# Designing a minibinder against Lactobacillus chorismate mutase

The target is chorismate mutase from Lactobacillus, possibly just one domain of it: MKTRELAALRGQIDEADRELVAALVKRYDIVRQVGTIKQAQGIAVYDPKREGQVLDKVARLAGRPEYAAAVKAVYQTIMDEAKKLEK

The starting binder is a 73-residue helical protein: SESLAEILYRLARISLDAGDYDNAVKYSKQLVKLLSKSKDPDERKMAQVAAVILFDYDDDPDYDLIEKILKSN

Backbone model:
Amino acid sequence: MKTRELAALRGQIDEADRELVAALVKRYDIVRQVGTIKQAQGIAVYDPKREGQVLDKVARLAGRPEYAAAVKAVYQTIMDEAKKLEK
Amino acid sequence: SESLAEILYRLARISLDAGDYDNAVKYSKQLVKLLSKSKDPDERKMAQVAAVILFDYDDDPDYDLIEKILKSN
């Protein structure tokens, strides 16, 4: 494997990581704002329908059966941390 | 008399409290559309509640719109 090809792949992973982290930060910022409004308006923090909807949606977004299980596992953790931020 | 916005807000909140999430989403979408350019503080608060309902229960949420509503000042 050529050194230039390895460096290009590392660069692609680094770009993907920047995009992932930026999207995650944006998602958590929205979740914190939602939590503030839920508290002010007496809306419940926990939502079993939303959790199932998010997992179904990310399975569709993956569009790759070989990645679907991994993507869902990561999203479960993303949602578990989001629940802490809504409180 | 109540405005259309106040009626939609009440219907969205009643639907949410009853666990009728499909109607809660329906009324919240109408409310956000109606109030999209309102600068009235009470109407902005109603739009923010509608955005929360859409964030939680819409099957295909418009996250860019929701974020704008939640960040409005």
């Amino acid at each position: 494997m050529k050194t230039r090809e390895l460096a290009a792949l590392r660069g692609q992973i680094d770009e993907a990581d920047r995009e992932l982290v930026a999207a995650l930060v944006k998602r958590y910022d929205i979740v914190r704002q939602v939590g503030t409004i839920k508290q002010a308006q007496g809306i419940a923090v926990y939502d079993p329908k939303r959790e199932g909807q998010v997992l179904d949606k990310v399975a569709r977004l993956a569009g790759r059966p070989e990645y679907a299980a991994a993507v869902k596992a990561v999203y479960q953790t993303i949602m578990d941390e989001a629940k802490k931020l809504e409180k | 008399s109540e405005s259309l916005a106040e009626i939609l807000y009440r219907l969205a909140r009643i639907s949410l409290d009853a666990g009728d999430y499909d109607n809660a989403v329906k009324y919240s979408k109408q409310l956000v559309k109606l109030l999209s350019k309102s600068k009235d503080p009470d109407e902005r608060k109603m739009a923010q509640v509608a955005a929360v309902i859409l964030f939680d229960y819409d099957d295909d949420p418009d996250y860019d719109l929701i974020e704008k509503i939640l960040k409005s000042n």

The site is mostly helical, with the target's hydrophobic I30, V31, V34 and I37 flanked by charged residues such as K26 and K38, and a loop nearby carrying I43 and D47. The binder meets it mainly through helices 3 and 4. All structures and outcomes here come from a structural model, so treat them as plausible but untested predictions.

Each mutant is built on, and compared with, the running best.

## The edges of the binding face

If you make K68S in this binder, predicted binding stays put. Neither lysine nor serine at this helix 4 position keeps a steady contact with the target, so there is little to gain or lose. K68 stays.

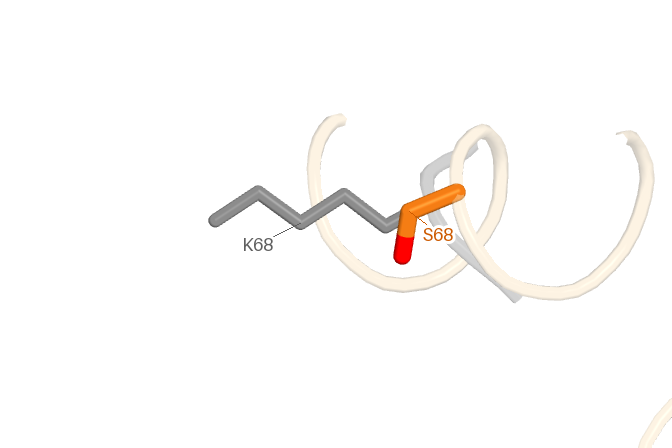
K68S, with no target residue near enough to draw; close-ups show the old side chain in gray, the new one in orange and target residues in blue. Each close-up shows one of several predicted models, with close polar atoms joined by dashes; the description keeps to bonds found in a majority of the models.

For Y63D, the predicted call is no difference. Swapping a ring for a small acid is drastic chemistry, but in this pose neither engages the target consistently from helix 4. The binder keeps Y63.

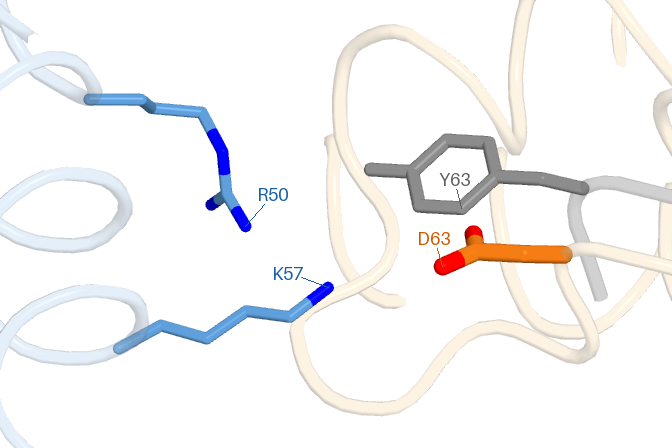
Y63D, with target R50 and K57.

Given Y21F, the model expects unaltered binding. The helix 2 tyrosine has no stable contact, and phenylalanine only grazes target D47 and K49. The starting design remains the running best.

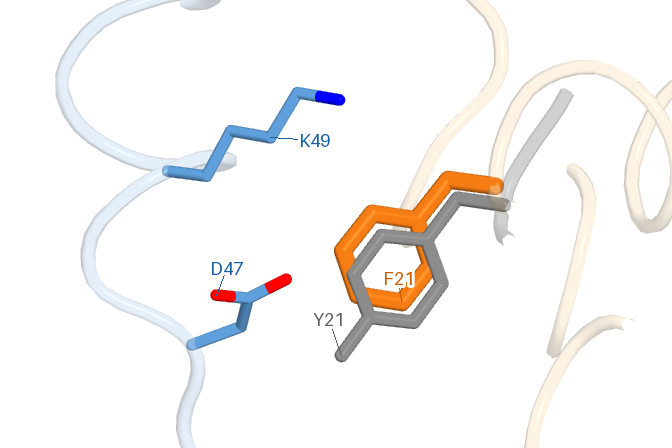
Y21F, with target D47 and K49.

## Around the target's loop

Make D56N, and predicted binding goes down. On helix 3, D56 forms a salt bridge with target K38, although it also lies near the like-charged target E86. With neutral asparagine, the model cannot place the binder reliably. The salt bridge presumably outweighs the repulsion, and D56 stays.

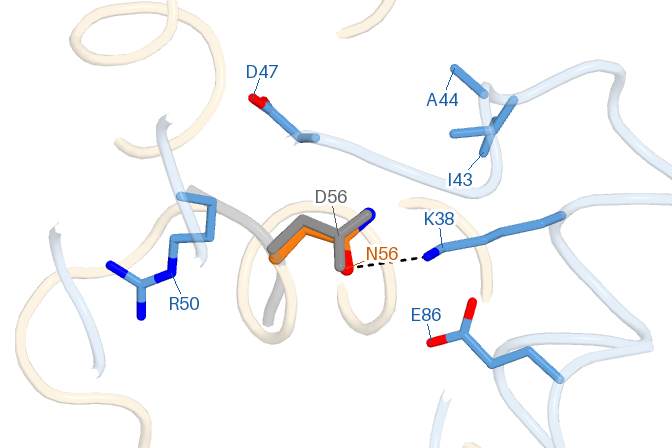
D56N, with target residues including K38, D47, R50 and E86.

R13W gets a predicted call of better. Arginine on helix 1 hydrogen-bonds to the backbone of target Q41, whereas tryptophan lies against target I43, a natural partner for a large hydrophobic ring. Elsewhere, binder Y21 settles against target R50 and Q53, and binder Y57 gains a hydrogen bond to target D47. The benefit may therefore come partly from a better overall fit. This mutant becomes the running best.

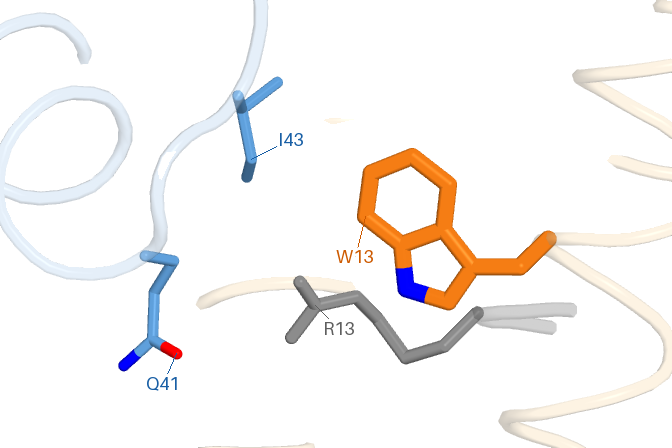
R13W, with target Q41 and I43.

With Y57M, the model expects greatly diminished binding. Y57, on helix 3, hydrogen-bonds to target D47 and rests against both D47 and R50. Methionine keeps that packing and a backbone hydrogen bond to R50, and even reaches target V45, but the bond to D47 is gone. Binder Y21 loses its own bond to D47 too. New hydrophobic contacts apparently cannot replace this polar network, so Y57 stays.

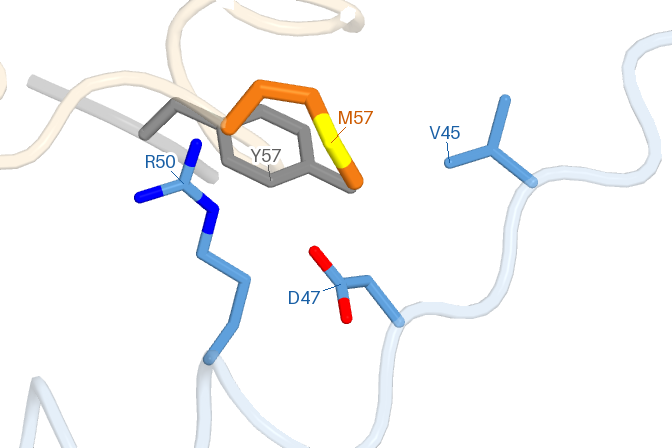
Y57M, with target V45, D47 and R50.

## Along the target's helix

If you make D64E, predicted binding drops. The helix 4 aspartate only brushes target K26 in this background, and glutamate holds no lasting contact. The charge is the same, so the longer side chain may simply fit less well, though so faint a contact explains little. D64 is kept.

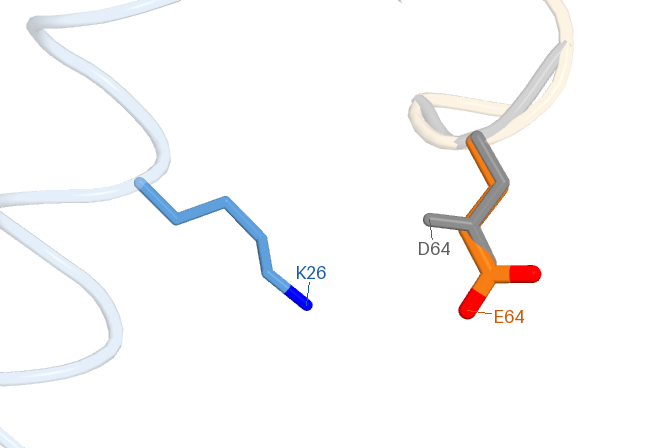
D64E, with target K26.

For E67G, the predicted call is worse. Here the helix 4 glutamate forms a salt bridge with target K26, leans on I30 and hydrogen-bonds to Q33. Glycine loses all of this and also tends to destabilize helices, so this mutant cannot tell us which loss matters. E67 stays.

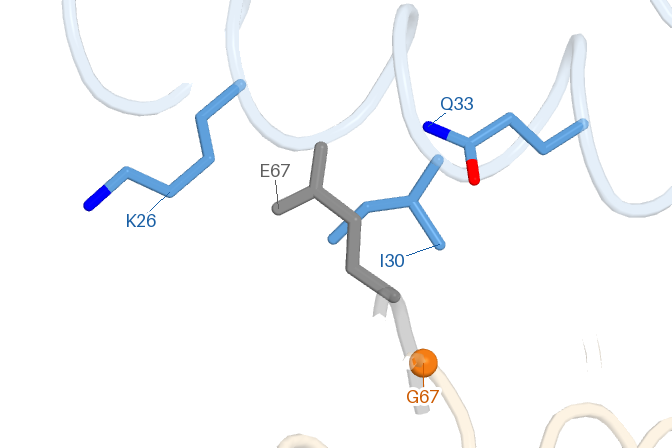
E67G, with target K26, I30 and Q33.

Given Q48K, the model expects improved binding. Both side chains lie against target I37 from helix 3, and lysine's long aliphatic stem suits an isoleucine neighbor. Binder K45 also comes to rest on target Q41. These modest differences do not fully explain the gain, but K48 joins W13 in the running best.

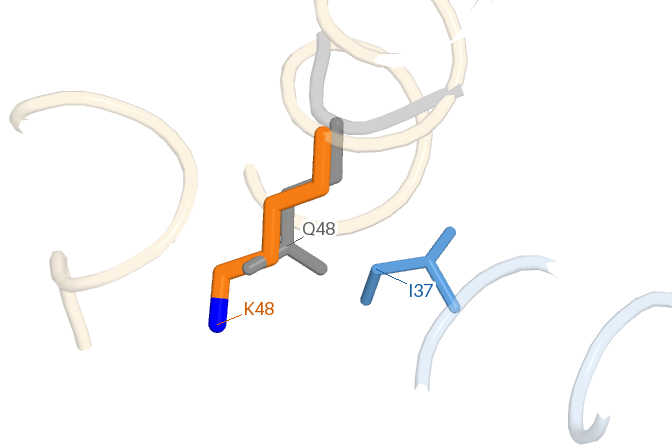
Q48K, with target I37.

Make Y63S, and predicted binding falls sharply. In the current design, Y63 covers target I30, and with serine the model finds no convincing docked arrangement. Compare the neutral Y63D, made when the ring had no steady partner. The tyrosine may matter only once it reaches I30, although both the replacement and the background differ. It is retained.

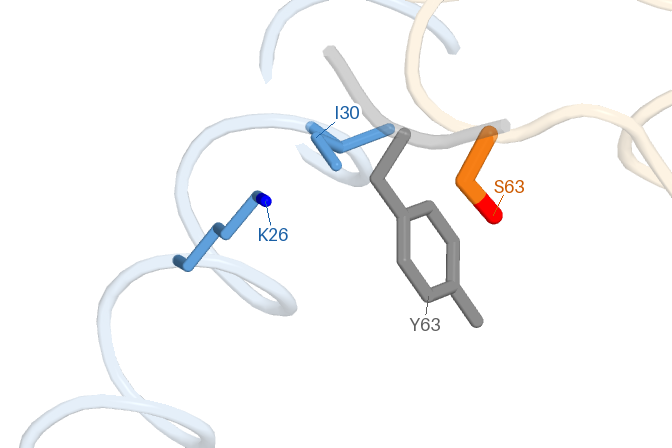
Y63S, with target K26 and I30.

## Helix 3 and the loop that follows it

D59E draws a predicted call of far worse. From the binder's loop, D59 forms a salt bridge with target R50 and meets target K57 through packing and a backbone hydrogen bond. Glutamate preserves the charge, yet the binder's placement becomes uncertain. The likely lesson is that this spot needs aspartate's shorter reach, and D59 stays.

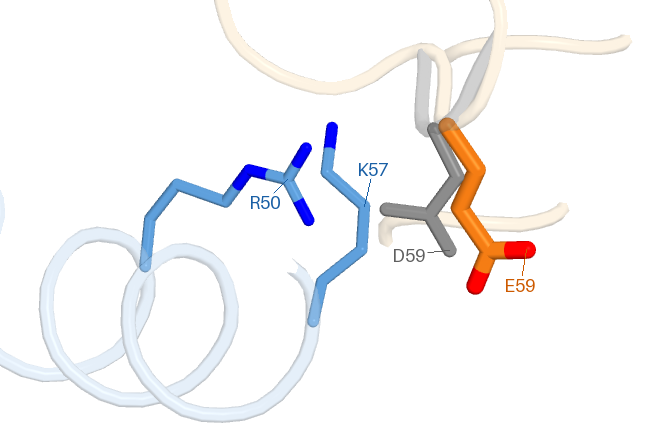
D59E laid onto the earlier design's pose, with target R50 and K57.

With K45I, the model expects improved binding. Lysine on helix 3 lies against target Q41, while isoleucine hardly reaches it, so the contacts do not account for the gain. Removing a positive charge near a lysine-rich target surface could help, but that is a guess. I45 is carried into the running best.

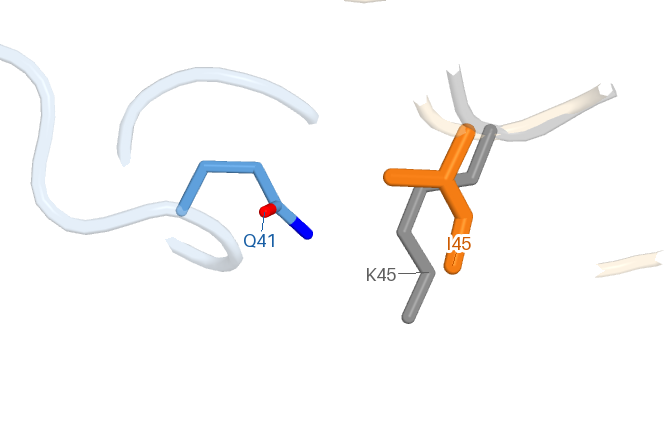
K45I, with target Q41.

If you make P61A, predicted binding goes down a long way. Neither residue has a steady target contact from this loop position, yet the interface rearranges. Binder Y57 loses its hydrogen bond to target D47, and binder Y21 leaves target K49 and Q53. New contacts, such as binder V52 with target I43, do not compensate. Proline's rigidity probably holds the loop in a useful shape, and it stays.

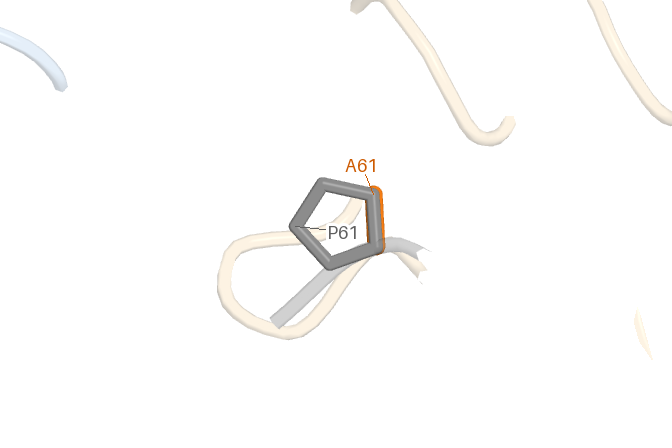
P61A, with no target residue close enough to be drawn.

## Contacts with the target's I30 and D47

For E67A, the predicted call is no difference. In this background, glutamate's only steady contact is with target I30, and alanine preserves it. Set beside E67G, this suggests that a little packing and a helix-friendly residue matter more than the charge. The running best keeps E67.

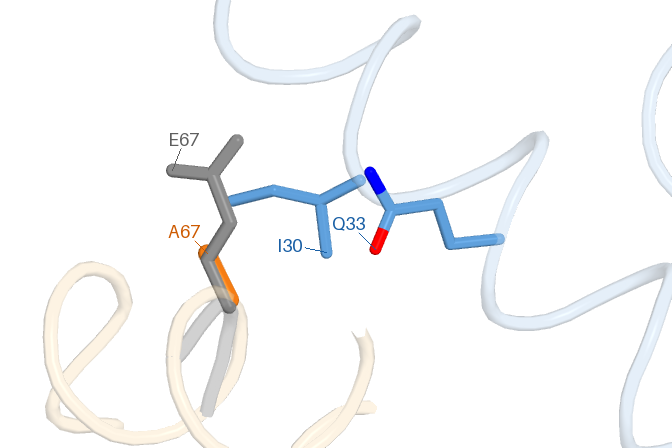
E67A, with target I30 and Q33.

Given Y57L, the model expects much weaker binding. Leucine touches target V45 but gives up tyrosine's packing and hydrogen bonds with D47 and R50. Binder Y21 again loses its bond to D47, and a new salt bridge between binder D60 and target K57 does not rescue the mutant. Hydrophobic bulk alone seems insufficient, so the change is dropped.

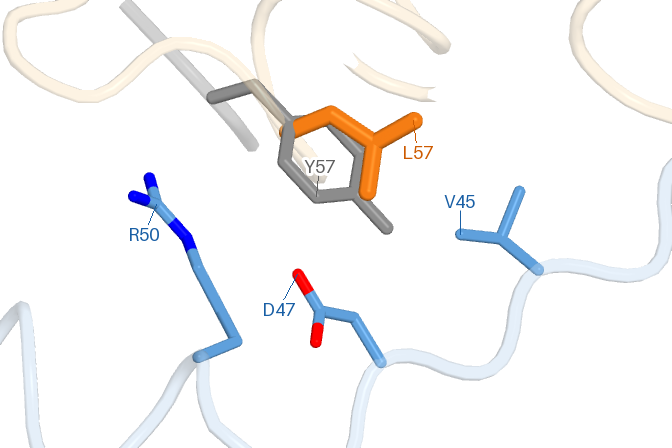
Y57L, with target V45, D47 and R50.

Make Y57W, and predicted binding drops steeply. The larger ring spreads across target D47, K49, R50 and Q53, but tyrosine's hydrogen bonds to D47 and R50 disappear. Binder Y21, V49 and D59 each lose some packing. All the replacements at this position lack the bond to D47, which points to tyrosine's well-placed hydroxyl as the likely key. Y57 stays.

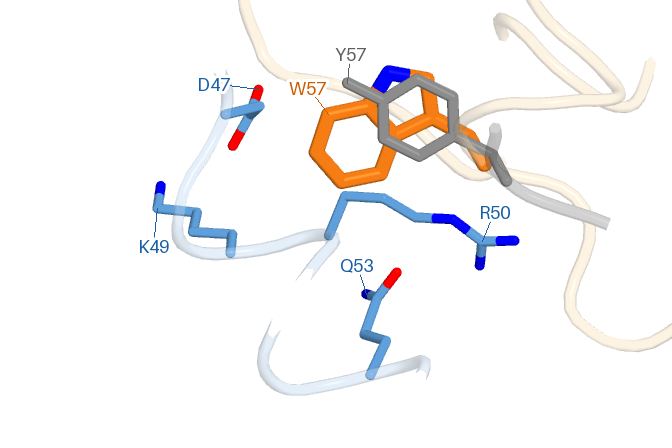
Y57W, with target D47, K49, R50 and Q53.

## What this target wants

The best design overall combines R13W, K45I and Q48K. It is predicted to bind far better than the start, with a confidently modelled interface.

Its sequence is: SESLAEILYRLAWISLDAGDYDNAVKYSKQLVKLLSKSKDPDERIMAKVAAVILFDYDDDPDYDLIEKILKSN

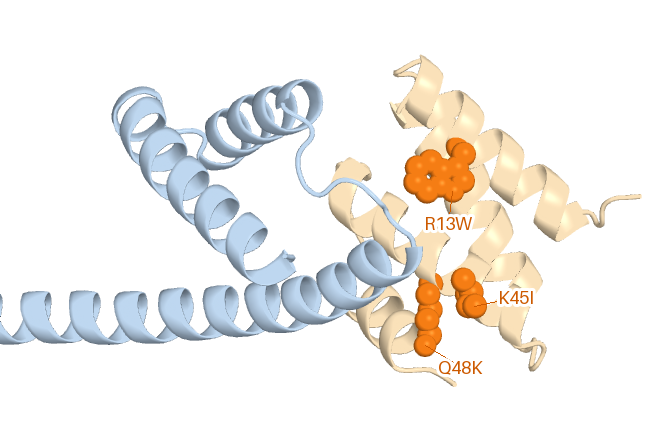
The final complex, with the target in pale blue, the binder in pale orange and side chains that differ from the start as orange spheres.

The predictions favor hydrophobic cover along the target's helix. Binder V52 and F55, neither varied here, together cover target I30, V31, V34 and I37, supported by binder K48, Y63 and L70. At the target's loop, a large ring at binder position 13 joins V49 against target I43. Binder position 45 does better with isoleucine than lysine, while 67 accepts alanine and 68 tolerates serine.

The polar contacts look more exacting. The model prefers tyrosine at binder position 57, which joins Y21 in hydrogen-bonding to target D47. It also favors aspartates at binder positions 56, 59 and 64, paired with target K38, R50 and K26 respectively, and proline at 61, probably to shape the loop.

On these predictions, avoid neutralizing the binder's D56, lengthening D59 or D64, putting glycine at 67, or shrinking Y63 once it reaches target I30. Be especially wary of trading binder Y57's hydrogen bond to target D47 for extra hydrophobic contact.